# Reading a minibinder interface on a FeoA-like domain

The binder covers a patch of strands, loops and neighboring helices, where nonpolar side chains lie among charged ones. This surface belongs to a ferrous iron transporter FeoA-like domain-containing protein from the FCB group of bacteria, and the binder is an 89-residue miniprotein. All structures and binding outcomes here are computer predictions, not measurements.

Target sequence: MESNSKLPQQTMPLTKWIAGEEGVIEAIEGSNRLALRLREVGAVPGALVRILRTGCPVIIQVGTSRFCLRNVDAGCIRGRRAA

Starting binder: QNHEGNFGLGPEDATEENLSEVVFSLASYADRISREKGKEEGRKVFIEAVRTVLKKFSKKKIMKKVKEARKYFPNILDDELIEELESLQ

Modelled complex:
Amino acid sequence: MESNSKLPQQTMPLTKWIAGEEGVIEAIEGSNRLALRLREVGAVPGALVRILRTGCPVIIQVGTSRFCLRNVDAGCIRGRRAA
Amino acid sequence: QNHEGNFGLGPEDATEENLSEVVFSLASYADRISREKGKEEGRKVFIEAVRTVLKKFSKKKIMKKVKEARKYFPNILDDELIEELESLQ
Repeated sequence: MESNSKLPQQTMPLTKWIAGEEGVIEAIEGSNRLALRLREVGAVPGALVRILRTGCPVIIQVGTSRFCLRNVDAGCIRGRRAA
Repeated sequence: QNHEGNFGLGPEDATEENLSEVVFSLASYADRISREKGKEEGRKVFIEAVRTVLKKFSKKKIMKKVKEARKYFPNILDDELIEELESLQ
């Protein structure tokens, strides 16, 4: 589903964001193992994230660091895009 | 190999279908190592991982994916590293 920046932003999986979008992570819905690994890299609820690449793999930026995620793992991260 | 930044995919997991994901994940991990332990250490980690992928895939296929990954990890995937990779046996 294509995003529309004129509408109120919804909480959505990162796989529904497009490249260049930024926002705040609100929830991690995957396994405990995934959540622990995301915590190690700072990709936790409250963190600002930017999508650099969609597809397989998804590449995100958290702070100054960039991380490669499998598409299925990116789908477990939900956030609200900034307006 | 255990690559913390790729969430479970390492160079020995490479297949025709996941080669891009593997190479991007290796680049992501090397980029992190370069930030934490210095650029030379990141280069060594990436080169060793590529040697493992070379056991299954041609250098031409691997370098195509490396060039795509460079867009996202340009600090570690610089001209010097690309030249060194192209000279591997």

Every substitution is in the binder. Each mutant is made from and compared with the baseline, the best design so far.

## 1. G8D/Y72E/P74W

What happens when two acids and a tryptophan enter together?

Result: The mutant is predicted to be severely damaging, and no reliable complex emerges. Binder Y72, in helix 3, originally lies against target L52, R53 and I59, with a backbone hydrogen bond to R66. Loop residues G8 and P74 make little or no contact. Losing the aromatic ring is a plausible cause, but is not tested alone.

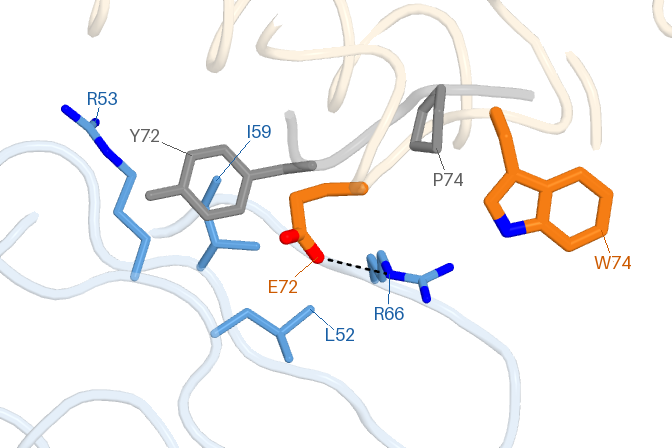
Y72E/P74W beside target L52, R53, I59 and R66, with old side chains gray, new ones orange and target residues blue. Dashes in these pictures mark polar contacts in a single prediction; only those that persist from model to model count as bonds in the text.

## 2. F7L/S20E/N75D

How does a leucine in the N-terminal loop fare alongside two new acids?

Result: This is a large predicted gain, and all three substitutions enter the baseline. Binder L7 keeps the phenylalanine's contacts with target R37, L38 and L69, trading L34 for V41 and F67. In helix 1, E20 forms a salt bridge with target R53, where serine had no lasting contact. Loop position 75 stays off the target. Binder L9, E21 and S28 also gain contacts with target R70, C56 and C68, respectively. Better nonpolar fit and charge pairing may both contribute.

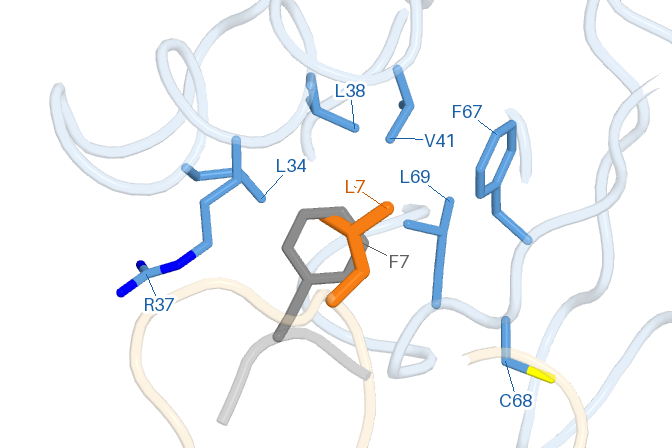
F7L with target L34, R37, L38, V41, F67, C68 and L69.

## 3. R32N

What does a shorter, neutral side chain do at this helix 1 position?

Result: R32N is predicted to destabilize the complex strongly. The arginine pairs with target E40 and rests against V41, whereas asparagine contacts F67 instead. It probably lacks both the reach and the charge that E40 calls for.

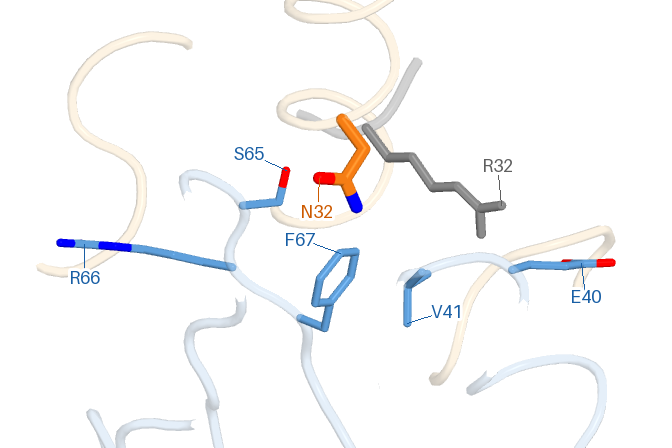
R32N with target E40, V41, S65, R66 and F67.

## 4. D78I

What follows from making this loop acid nonpolar?

Result: The mutant ranks far worse. Neither residue has a steady target contact, yet binder L7 moves from target R37, L38 and V41 to P57, C68 and R70. An indirect effect on the binder's shape is possible, but local contacts offer no explanation.

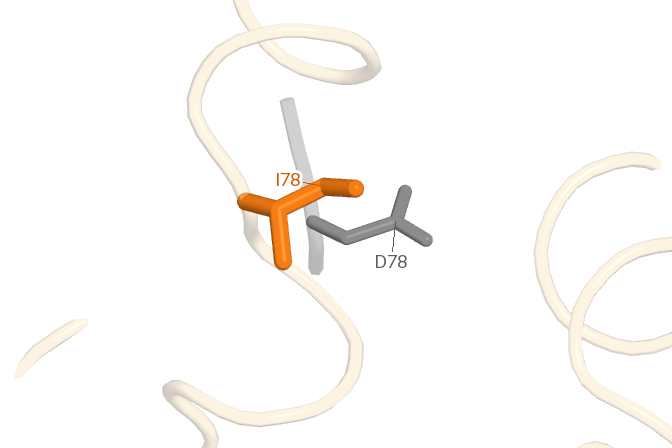
D78I, with no target residue close enough to be drawn.

## 5. Y72K

How does lysine compare with tyrosine in helix 3?

Result: The predicted loss is large, and the binder no longer settles into a dependable position. Lysine probably cannot cover target L52, R53 and I59 as a flat ring does, and it brings positive charge near target arginines. The earlier mutant containing Y72E also fares badly, which fits a need for the ring more than a charge preference.

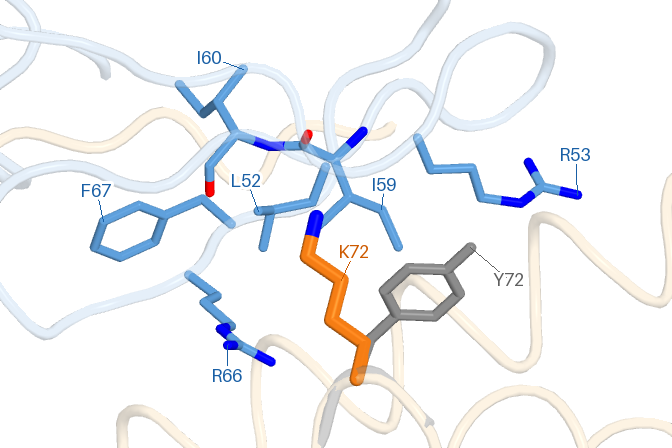
Y72K laid onto the earlier design's pose, with target L52, R53, I59, I60, R66 and F67.

## 6. G8N

What comes of adding a side chain next to binder L7?

Result: G8N is far inferior by the score. Glycine only grazes target C68, and asparagine adds faint contacts with R37, L69 and R70. Meanwhile, binder L7 loses target V41 and F67, and binder L9 loses R70. Glycine's small size or backbone freedom may let its neighbors sit properly.

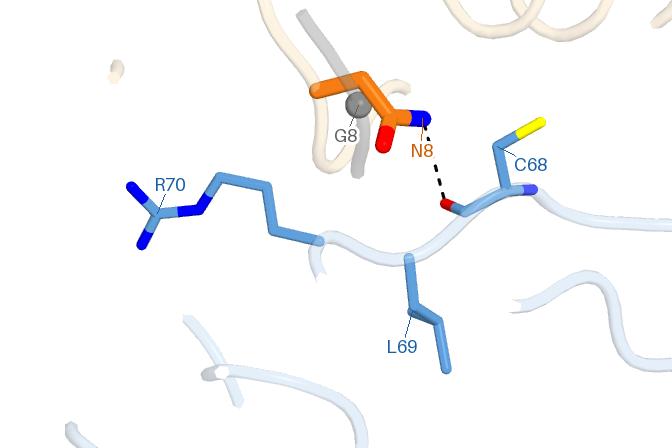
G8N with target C68, L69 and R70.

## 7. E4Q

What is the effect of neutralizing this N-terminal acid?

Result: The substitution is predicted to be tolerated, with little change, and the baseline stands. Binder E4 has a salt bridge with target R33 and a backbone hydrogen bond to R37; glutamine keeps neither. These interactions apparently add little, perhaps because the chain end is mobile.

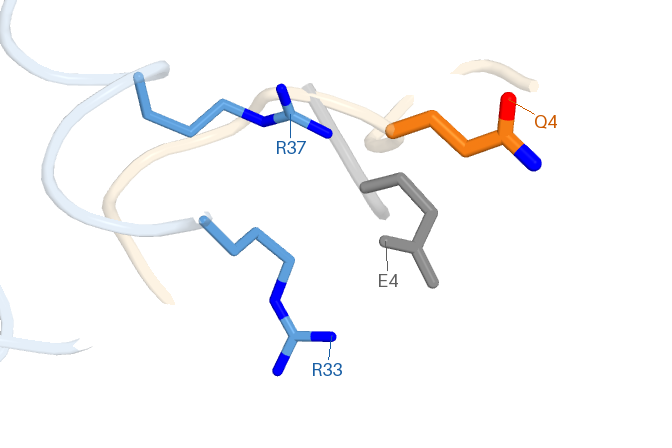
E4Q with target R33 and R37.

## 8. G5E/E21R/R32F

How does the binder respond to three changes of charge?

Result: The combination ranks far worse and yields no trustworthy arrangement. Loop residue G5 only brushes target R37 and E40, but binder E21 lies against C56 and P57, and binder R32 pairs with E40. Removing that pair echoes R32N, though either of the other substitutions could add to the loss.

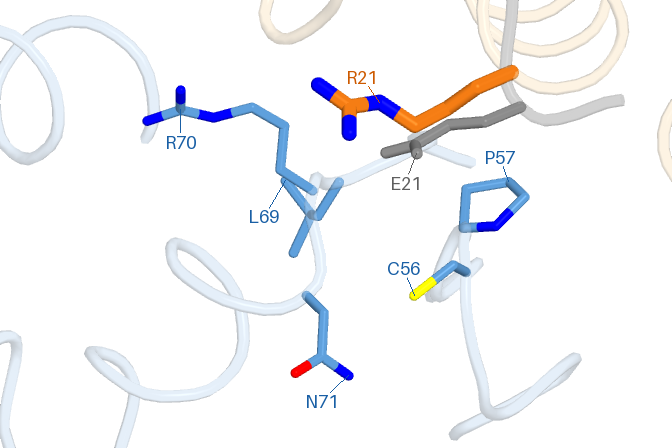
E21R with target C56, P57, L69, R70 and N71.

## 9. Q1R/S25N/S28W

What do two larger residues in helix 1 and an N-terminal arginine bring?

Result: Together they are predicted to be very damaging. Binder S28 nestles against target C68 and hydrogen-bonds to its backbone; tryptophan bonds to the R66 backbone instead. Position 25 loses its light touch on C68, and position 1 stays unengaged. Binder L7 leaves target R37, L38 and V41 for C68 and R70. Crowding by tryptophan is a reasonable but unisolated explanation.

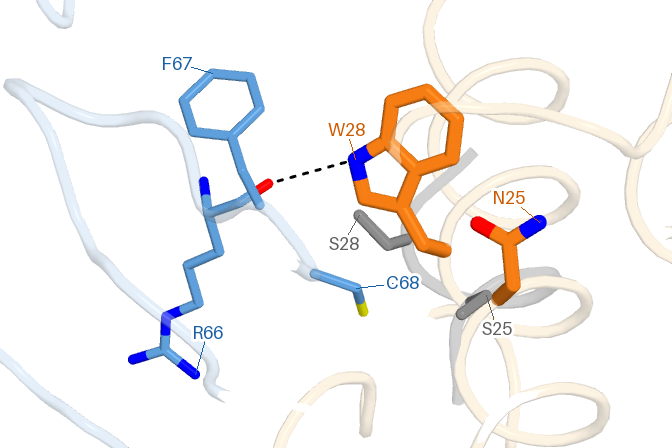
S28W/S25N with target R66, F67 and C68.

## 10. E21I

How does a branched nonpolar residue fare facing the target's C56–P57 loop?

Result: A large predicted loss follows. Glutamate contacts both target residues, while isoleucine keeps only C56. Binder F24 also loses target I59, and binder L7 loses L38 and V41. The shorter, branched side chain may alter how helix 1 sits.

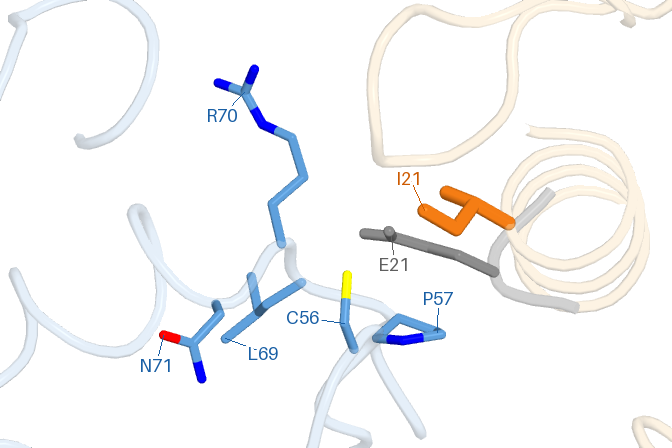
E21I with target C56, P57, L69, R70 and N71.

## 11. L7R/R35K/Y72F

What happens when two conservative swaps accompany an arginine at position 7?

Result: The mutant is greatly inferior by the score. Arginine keeps none of binder L7's contacts with target R37, L38, V41, F67 and L69. In helix 1, position 35 loses target S65, and binder F73 separately loses C68. Binder F72 retains all the tyrosine's contacts, so suspicion falls mainly on L7R, without proof.

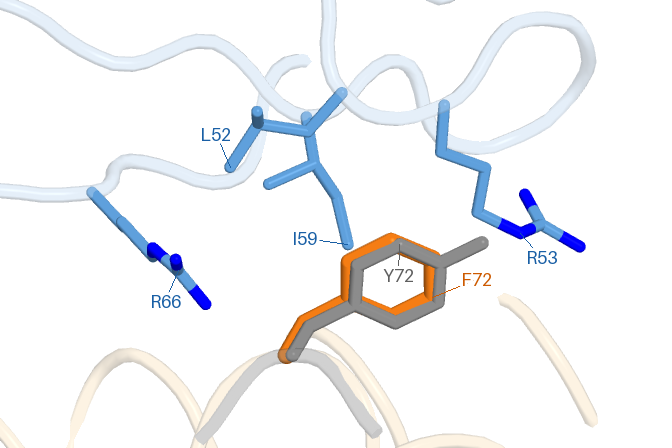
Y72F with target L52, R53, I59 and R66.

## 12. F24Y

What does adding a hydroxyl to this helix 1 ring do?

Result: F24Y is predicted to be neutral and is not carried forward. Both rings lie against target R53, P57 and I59. The shared aromatic face seems to do the work, with no evident benefit from the hydroxyl.

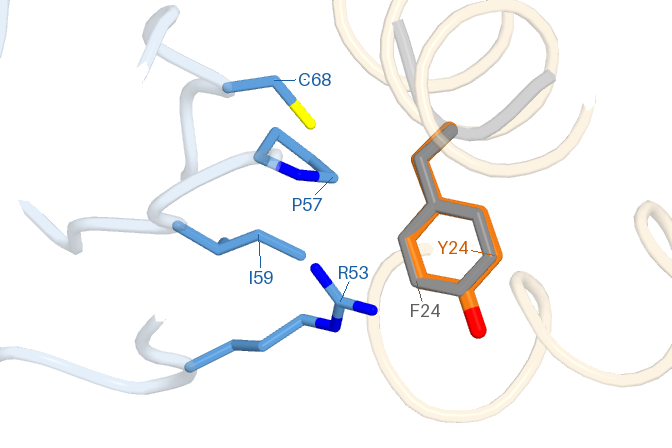
F24Y with target R53, P57, I59 and C68.

## 13. E4Y/L7Q/F73V

How do three loop substitutions fare together?

Result: They are predicted to destabilize the complex severely, leaving its geometry uncertain. Glutamine puts a polar group where binder L7 meets target L38, V41, F67 and L69. Valine shrinks binder F73, which covers target I59, R66 and C68. Either could be responsible. E4Y removes the pairing with target R33, which E4Q suggests is dispensable.

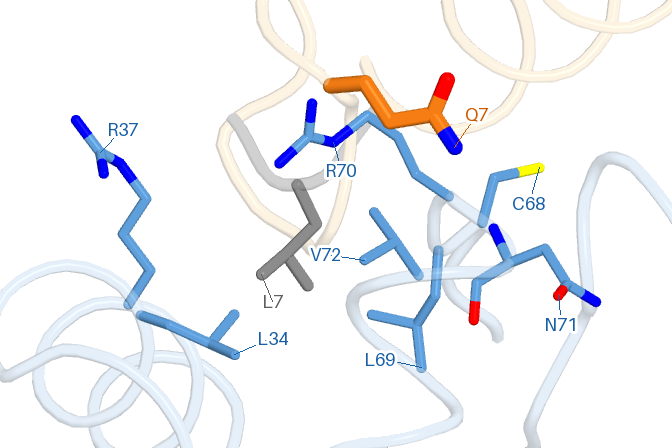
L7Q laid onto the earlier design's pose, with target L34, R37, C68, L69, R70, N71 and V72.

## 14. E20R

What follows from reversing the charge at position 20?

Result: The mutant ranks worse. The salt bridge with target R53 gives way to two nearby positive charges, and binder S28 switches its hydrogen bond from the target's C68 backbone to that of R66. Losing the attraction probably disturbs the placement of helix 1.

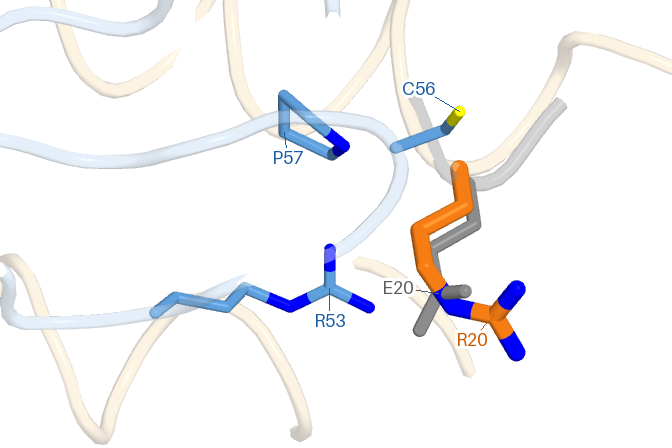
E20R with target R53, C56 and P57.

## 15. E20L

How does an uncharged residue fare at the same position?

Result: E20L is predicted to be strongly damaging. Leucine only skims target R53 and C56, and binder L7 shifts from target R37, L38 and V41 to P57, C68 and R70. Since leucine fares worse than arginine, repulsion cannot be the whole story; the common factor is the missing salt bridge.

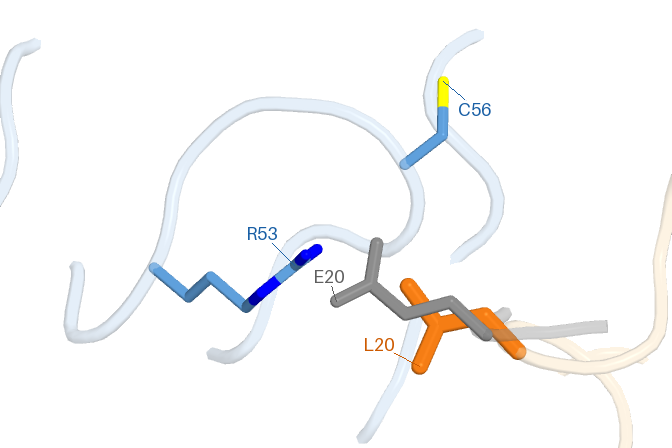
E20L with target R53 and C56.

## 16. G5R

What does a long, basic side chain do in place of this loop glycine?

Result: G5R is predicted to be advantageous and joins the baseline. Glycine grazes target R37 and E40, arginine grazes only E40, and binder L7 loses target L38. Attraction to E40 is conceivable, but no salt bridge appears, so the contacts leave the gain unexplained.

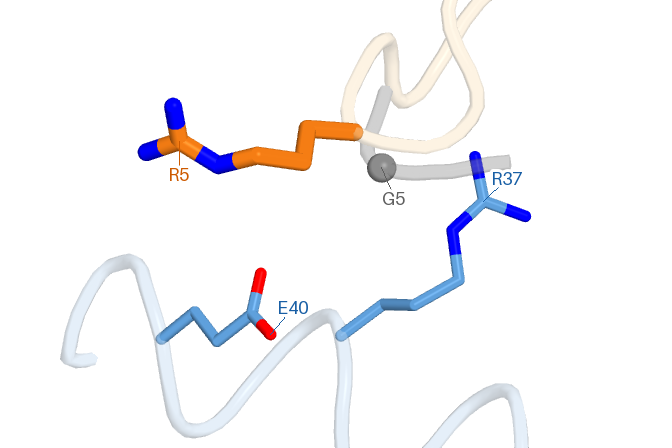
G5R with target R37 and E40.

## 17. R5E/S28P/R35P

What comes of a loop charge reversal plus two prolines in helix 1?

Result: The predicted loss is large. Binder E5 gains a backbone hydrogen bond to target R37. P28 still touches target C68 but loses serine's hydrogen bond, and P35 loses slight contacts with target T64 and S65. The bridge from binder R32 to target E40 disappears, as do binder L7's contacts with V41 and F67. Prolines may distort the helix, though their effect is not separated from that of R5E.

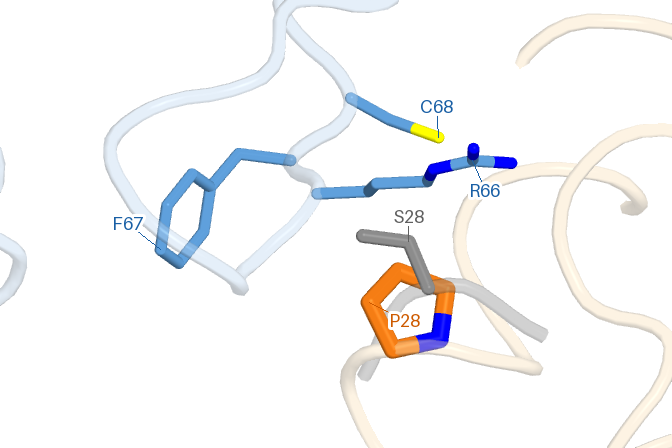
S28P with target R66, F67 and C68.

## 18. E20D/F24A/F73L

What is the effect of shortening three interface side chains?

Result: This mutant ranks far worse, with no convincing docked structure. Binder F24 and F73 both contact target I59, with F24 also covering R53 and P57, and F73 covering R66 and C68. Removing both rings probably hollows out the interface. Aspartate may also fall short of target R53, but is not tested alone.

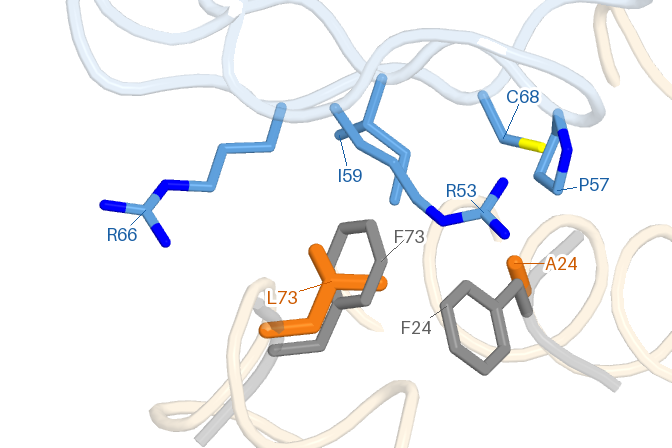
F24A/F73L with target R53, P57, I59, R66 and C68.

## 19. E4R

How does a positive charge fare at position 4?

Result: E4R is predicted to be tolerated, ranking about level, and is not kept. In this baseline, binder E4 only brushes target R33 and R37; arginine makes a backbone hydrogen bond to R37. As with E4Q, charge here seems to matter little.

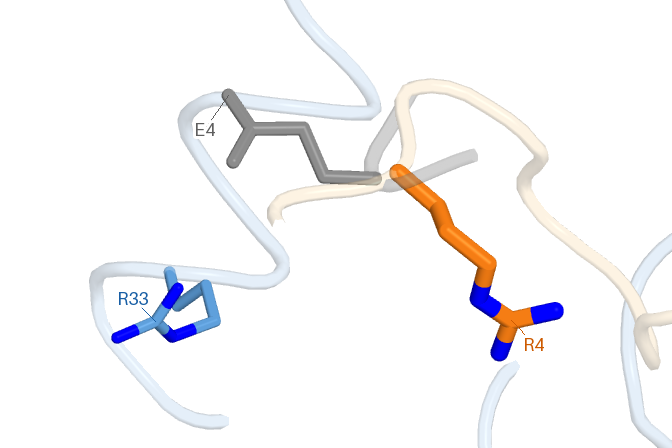
E4R with target R33.

## What the target wants from a binder

The best design carries G5R/F7L/S20E/N75D. It ranks far better than the start, and its interface is predicted with confidence.

Final binder: QNHERNLGLGPEDATEENLEEVVFSLASYADRISREKGKEEGRKVFIEAVRTVLKKFSKKKIMKKVKEARKYFPDILDDELIEELESLQ

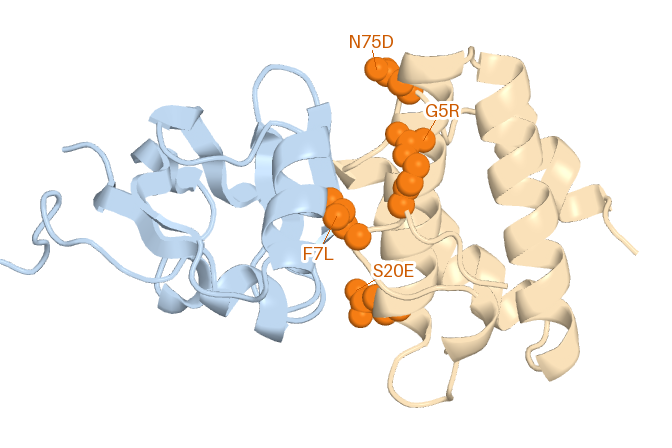
The final complex, with the target pale blue, the binder pale orange and side chains that differ from the start as orange spheres.

The predictions favor aromatic rings at binder positions 24, 72 and 73, clustered around target I59 and the neighboring R53 and R66. Phenylalanine and tyrosine serve about equally at 24, while the case for F73 rests on its contacts and on combined mutants. A nonpolar residue at binder position 7, here leucine, covers target R37, V41, F67 and L69, with binder L9 against R70.

The favored charge pairs are binder E20 with target R53 and binder R32 with target E40. Binder E21 suits target C56 and P57, and a small hydrogen-bonding residue at 28 appears to suit the C68 backbone. Arginine is preferred to glycine at binder position 5, for unclear reasons, while position 4 accepts either charge or none.

The predictions argue against breaking either favored charge pair, putting a charge at 72, placing isoleucine at 21, or replacing binder G8 with asparagine or D78 with isoleucine. Combined mutants also suggest avoiding polar residues at 7, bulk at 28, prolines in helix 1 and smaller side chains in the aromatic cluster.